Fitting a minibinder to the helices of AdaA

The site on AdaA, a bacterial transcriptional activator and DNA repair enzyme, posed a problem of shape and polarity. Its short helices displayed aromatic and aliphatic side chains with acidic groups nearby, and a 65-residue minibinder had to accommodate both.

Target sequence, possibly one domain of the protein: MKRITIDSLSDQFDIPTSTLKRCFKGVYGTTIHHYLKECRINAAKHLLQESDQSILEIANAVGYENGSKFTSAFKEATGVTPSDYRKV

Starting binder: MSEAELYRRLFEAFAVLAELGVPSEEQIERIRRMAEEIARRFGDEEPSRAAERVVRRLRERRRRQ

Computed backbone of the complex, before any changes:
Amino acid sequence: MKRITIDSLSDQFDIPTSTLKRCFKGVYGTTIHHYLKECRINAAKHLLQESDQSILEIANAVGYENGSKFTSAFKEATGVTPSDYRKV
Amino acid sequence: MSEAELYRRLFEAFAVLAELGVPSEEQIERIRRMAEEIARRFGDEEPSRAAERVVRRLRERRRRQ
Repeated sequence: MKRITIDSLSDQFDIPTSTLKRCFKGVYGTTIHHYLKECRINAAKHLLQESDQSILEIANAVGYENGSKFTSAFKEATGVTPSDYRKV
Repeated sequence: MSEAELYRRLFEAFAVLAELGVPSEEQIERIRRMAEEIARRFGDEEPSRAAERVVRRLRERRRRQ
């Protein structure tokens, strides 16, 4: 999965980040930051259920460079840690 | 950079974001309405064509869900 960020979109399409954020919120009804986070968490849920990848490998695959930040974000979004979500 | 070109780029960026998750029909309709307004205000068909391609692609993806 390619890493998509606010900055990468700004660079790719030559759109100022402030304009991108404003227009995105007007159309999508949520911040682009929140949207990207939700997309990454949803991809992580799939990988946790469908693969044997480690938590760190999954964090890297969905665009987190820090497993601790991934675990915190995942728990905030889903209510459980990635390990618990994978269940057993 | 013209406003028309800016909006054309915005619609293409939205298409890239939609590859990460399928937008709701309401969000797709908001994209379409913005494109119609831009075409009406500026008389430039290019932003409207870009938005039509994006909307078509998004609706096809929703259908495949």

All structures, and all verdicts on stronger, weaker or unchanged binding, came from computation rather than measurement. Each candidate was made from the current lead, initially the starting binder, and compared with it.

1. The substitutions p.Glu12Tyr and p.Ala13Tyr changed neighbours on the binder's first helix, both resting against target Phe13. Predicted affinity was lower, and no reliable bound arrangement emerged. Tyrosine may have been too large for the alanine's space, though the pairing obscured the cause.

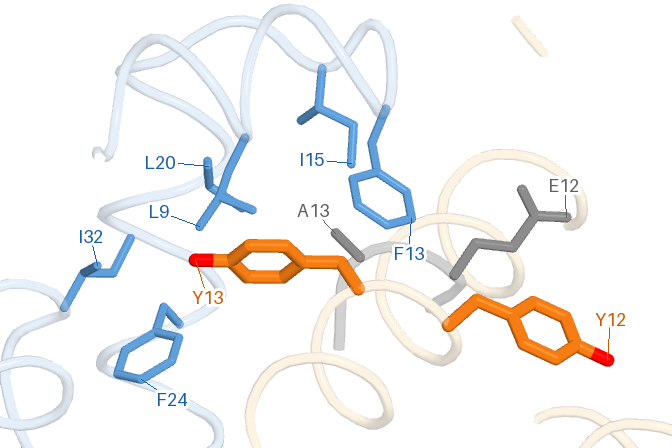
The p.Ala13Tyr and p.Glu12Tyr substitutions near target Phe13, Ile15 and Leu20, with old side chains gray, new ones orange and target residues blue. Throughout, dashed lines are the polar contacts of just the one model drawn; the text follows the consensus of the predictions, so the two can differ.

2. Further along that helix, p.Phe14Val replaced a ring touching target Cys23, Phe24, Val27 and Tyr28, while p.Leu17Trp replaced a leucine among target Leu9, Phe24, Ile32, Tyr35 and Leu36. The pair lowered predicted affinity and left the binder's placement uncertain. A cavity at 14, crowding at 17, or both could have been responsible.

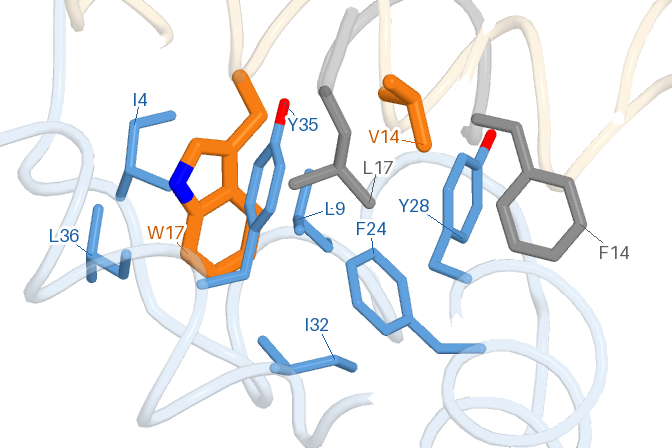
The p.Leu17Trp and p.Phe14Val substitutions with target Leu9, Phe24, Tyr28 and Tyr35.

3. This candidate combined p.Glu12Ser and p.Ala13Arg, again at the positions meeting target Phe13. Its predicted affinity fell below the current lead's, and its contacts could not be assigned with confidence. A long, charged arginine plausibly fitted poorly against that nonpolar surface.

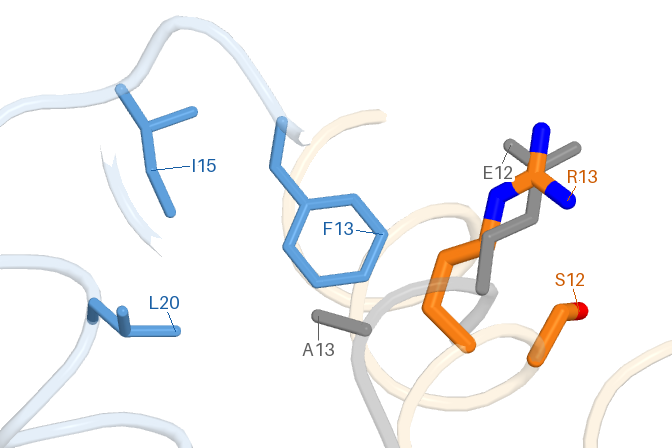
The p.Ala13Arg and p.Glu12Ser substitutions beside target Phe13, Ile15 and Leu20.

4. Next, p.Glu12Phe altered a contact with target Phe13, and p.Leu17Arg replaced the leucine nestled against target Phe24, Ile32 and their neighbours. Predicted affinity was lower, with no dependable model of the complex. Burying a charge at 17 was a likely cost, although it was not tested alone.

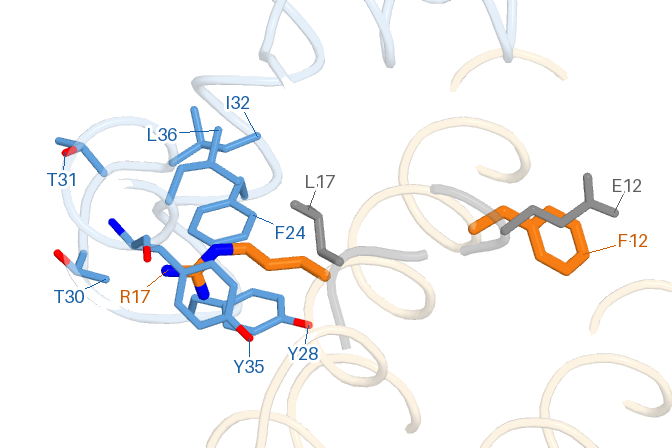
The p.Leu17Arg and p.Glu12Phe variant overlaid on the earlier pose, with target Phe24, Ile32 and Tyr35.

5. The substitution p.Leu20Gln changed a residue touching target Ile4 and Cys39. On the second helix, p.Gln27Phe replaced a glutamine that lay against target Tyr28 and hydrogen-bonded to its backbone. Predicted affinity was about the same. Gln20 kept the leucine's partners and added target Leu36, while Phe27 met target Phe24, Tyr28 and Tyr35. Losing the hydrogen bond and contacts with target Val27 may have offset these gains, and neither substitution was kept.

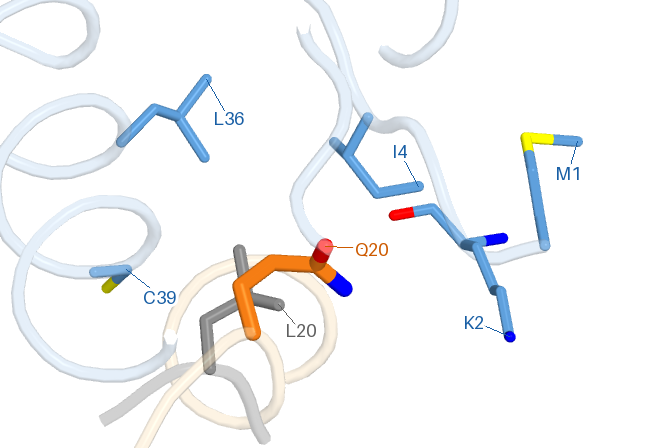
The p.Leu20Gln substitution near target Ile4, Leu36 and Cys39.

6. Here p.Phe14Val appeared alone, removing the ring that spanned target Cys23, Phe24, Val27 and Tyr28. That sufficed to lower predicted affinity, and the binder had no convincing position. Valine was probably too short to cover this patch.

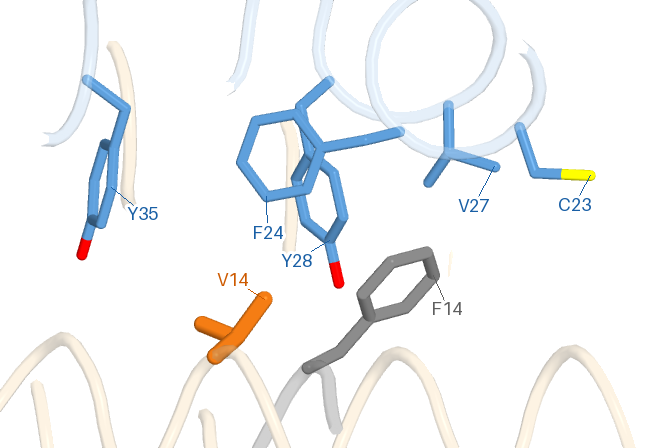
The p.Phe14Val substitution facing target Cys23, Phe24, Val27 and Tyr28.

7. Arginines entered through p.Glu12Arg, beside target Phe13, and p.Gln27Arg, beside target Tyr28. Predicted affinity was higher, and this candidate became the current lead. Arg12 still touched Phe13, while Arg27 lay against target Tyr28 and Thr30 and formed a salt bridge with target Glu38. The charge pairing offered a plausible explanation, but either substitution could have contributed.

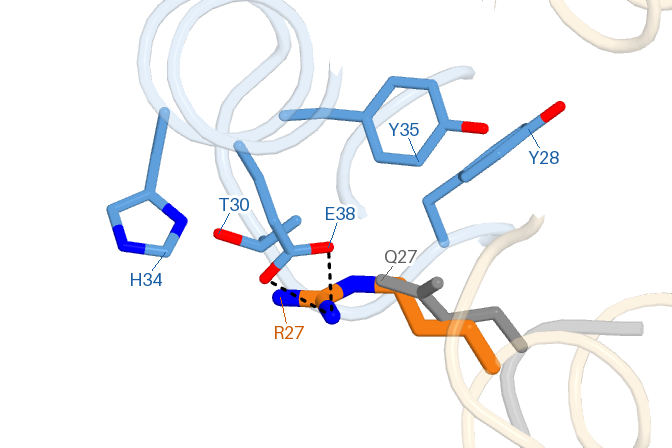
The p.Gln27Arg substitution with target Tyr28, Thr30 and Glu38, the old binder overlaid on the new pose.

8. The substitution p.Val16Phe enlarged a residue touching target Leu9 and Phe13, and p.Met34Phe replaced a second-helix contact with target Val27. The result was a far higher predicted affinity, and both were carried forward. Phe16 kept the valine's partners and reached target Ile4, whereas Phe34 only grazed Val27. This suggested that fuller nonpolar coverage at 16 mattered more, though no candidate separated the two.

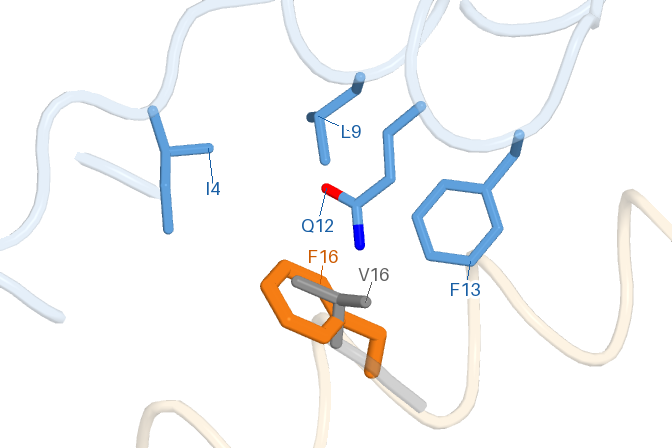
The p.Val16Phe substitution among target Ile4, Leu9, Gln12 and Phe13.

9. On the second helix, p.Ile31Phe replaced an isoleucine that now rested on target Tyr28. Predicted affinity was essentially unchanged, so the current lead stood. The ring met the same tyrosine, and its extra bulk apparently found nothing more to cover.

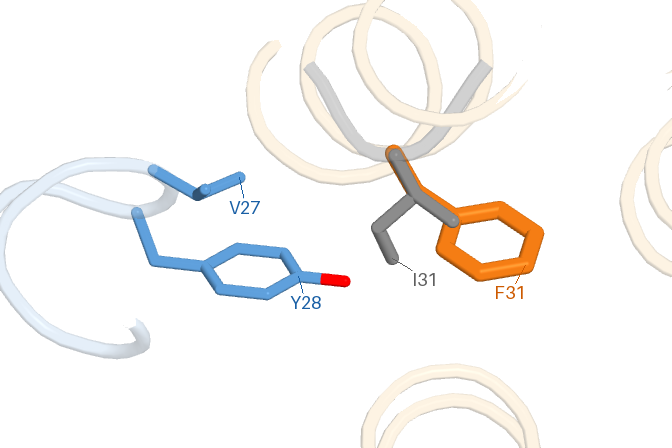
The p.Ile31Phe substitution beside target Val27 and Tyr28.

10. The substitution p.Ala18Met lengthened a first-helix residue whose contact was a hydrogen bond from its backbone to target Tyr28. With higher predicted affinity, this candidate became the current lead. Met18 settled against target Phe24, Tyr28 and Tyr35, and its backbone now bonded to Tyr35. The flexible, nonpolar chain probably filled space among the rings that alanine had left open.

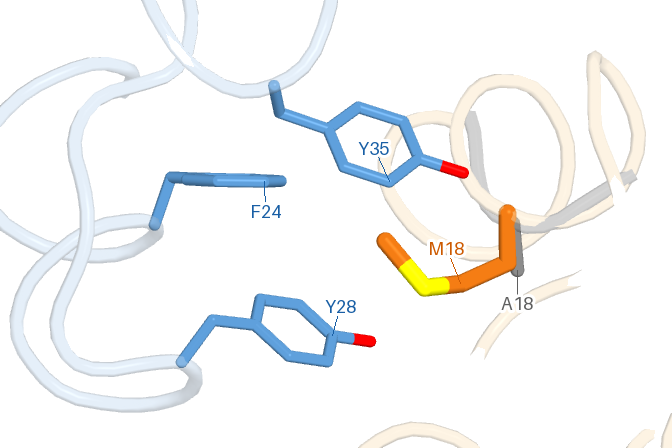
The p.Ala18Met substitution with target Phe24, Tyr28 and Tyr35.

11. With p.Leu10Lys, a charged residue replaced a first-helix leucine touching target Ile15, Leu20 and Cys23. Predicted affinity dropped. Lysine retained only Cys23, perhaps because its charged tip favored water over the nonpolar patch.

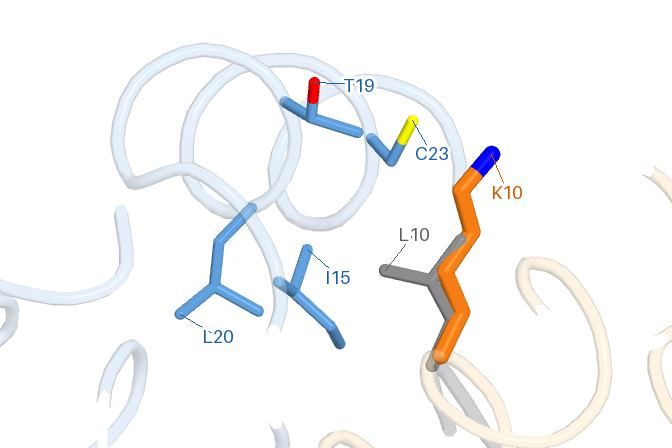
The p.Leu10Lys substitution near target Ile15, Thr19, Leu20 and Cys23.

12. The same leucine changed in p.Leu10Glu, joined by p.Ala13Lys at the alanine against target Phe13. Predicted affinity was far lower, and no trustworthy binding geometry was found. Both substitutions put charges against nonpolar surface, where shedding their water was probably costly.

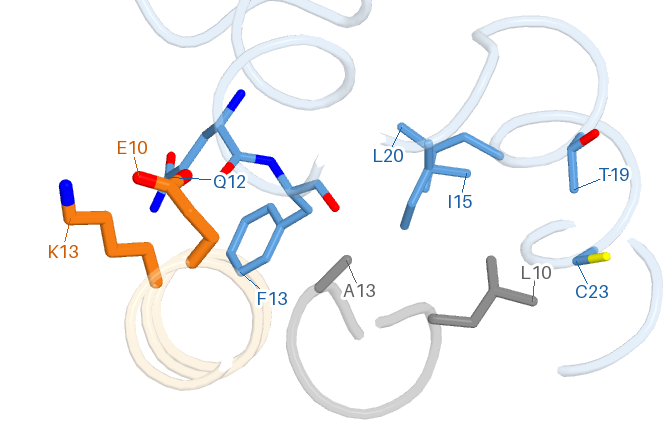
The p.Leu10Glu and p.Ala13Lys variant overlaid on the earlier pose, with target Phe13, Ile15, Leu20 and Cys23.

13. The substitution p.Phe14Tyr added a hydroxyl to the ring contacting target Cys23, Phe24, Val27 and Tyr28, while p.Glu45Leu changed a third-helix residue with no consistent target contact. Predicted affinity came out far lower. Tyr14 hydrogen-bonded to the backbone of target Leu20 and Phe24 but lost Val27, and Leu45 gained no steady partner. The new bonds may not have repaid the cost of burying a hydroxyl, although an effect of Leu45 on the binder's fold could not be excluded.

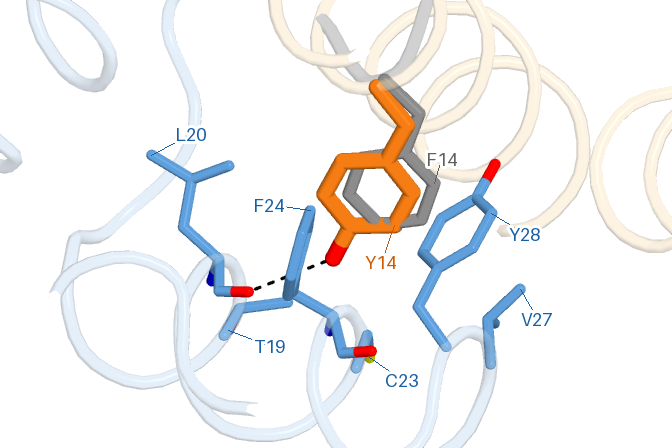
The p.Phe14Tyr substitution with target Leu20, Cys23, Phe24, Val27 and Tyr28.

14. In p.Phe14Pro, proline replaced that same ring on the target helix bearing Cys23 and Phe24. This gave a far lower predicted affinity and no credible placement. Proline likely both removed packing and disturbed the binder's first helix, since it lacks a backbone amide hydrogen.

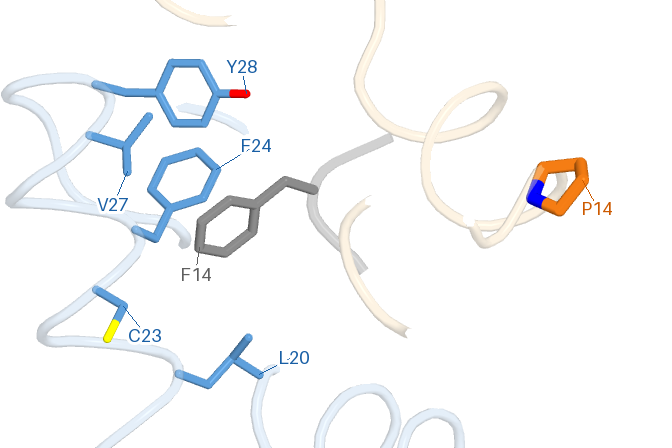
The p.Phe14Pro variant overlaid on the earlier pose, with target Cys23, Phe24, Val27 and Tyr28.

15. An aliphatic substitution, p.Phe14Leu, replaced the ring against target Cys23, Phe24, Val27 and Tyr28. Predicted affinity was lower. Leucine kept all but Cys23, and binder Met18 lost its packing against target Phe24 and Tyr35. Hydrophobicity alone seemed insufficient without phenylalanine's reach and flat shape.

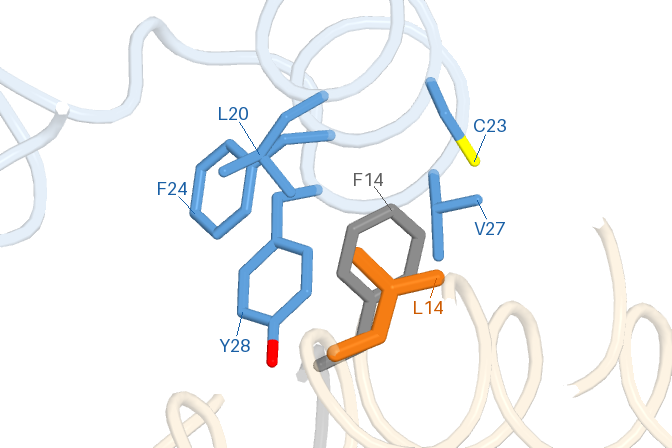
The p.Phe14Leu substitution beside target Cys23, Phe24, Val27 and Tyr28.

16. On the first helix, p.Leu6Phe enlarged a residue touching target Thr19, and p.Ala13Val enlarged one touching target Phe13. Together they lowered predicted affinity. Phe6 stayed on Thr19, and Val13 additionally reached target Leu9 and Leu20, while binder Leu10 lost its contact with that Leu20. Crowding at 13 would fit the other candidates changed there, but that position was never varied alone.

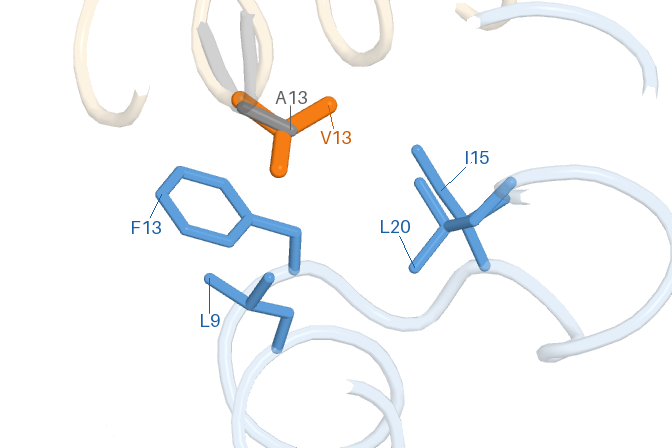
The p.Ala13Val substitution among target Leu9, Phe13, Ile15 and Leu20.

Candidate 10 was the best overall, with far higher predicted affinity than the start. It carried p.Glu12Arg, p.Val16Phe, p.Ala18Met, p.Gln27Arg and p.Met34Phe.

Final binder: MSEAELYRRLFRAFAFLMELGVPSEERIERIRRFAEEIARRFGDEEPSRAAERVVRRLRERRRRQ

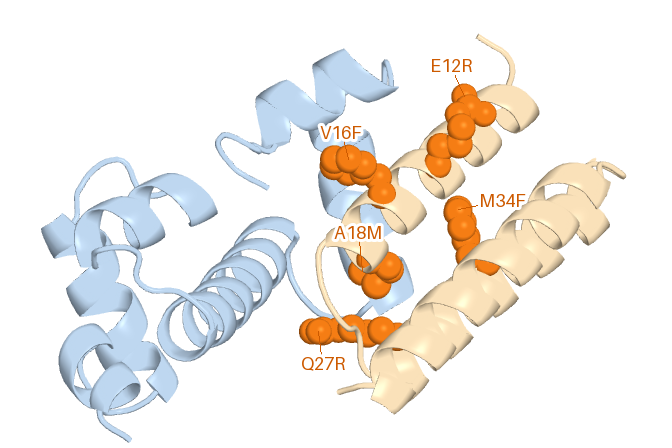
The whole final complex, with the target pale blue, the binder pale orange and side chains that differ from the start as orange spheres.

The predictions favored a closely fitted nonpolar face on the binder's first helix. Leu10 covered target Ile15, Leu20 and Cys23, Phe14 spanned the patch from Cys23 to Tyr28, and Leu17 sat among Leu9, Phe24, Ile32 and Tyr35. Added bulk was favored at binder position 18, where methionine met the target's aromatic rings, and probably at 16, where phenylalanine reached target Ile4. Position 13 appeared best left as alanine. Positive charge suited the edges, with binder Arg9 and Arg27 pairing with target Asp14 and Glu38, while the second helix also covered target Val27 and Tyr28. The predictions argued against charge at binder position 10 and against every replacement tried for Phe14. Less directly, from paired substitutions, they also disfavored charged or larger side chains at 13 and 17.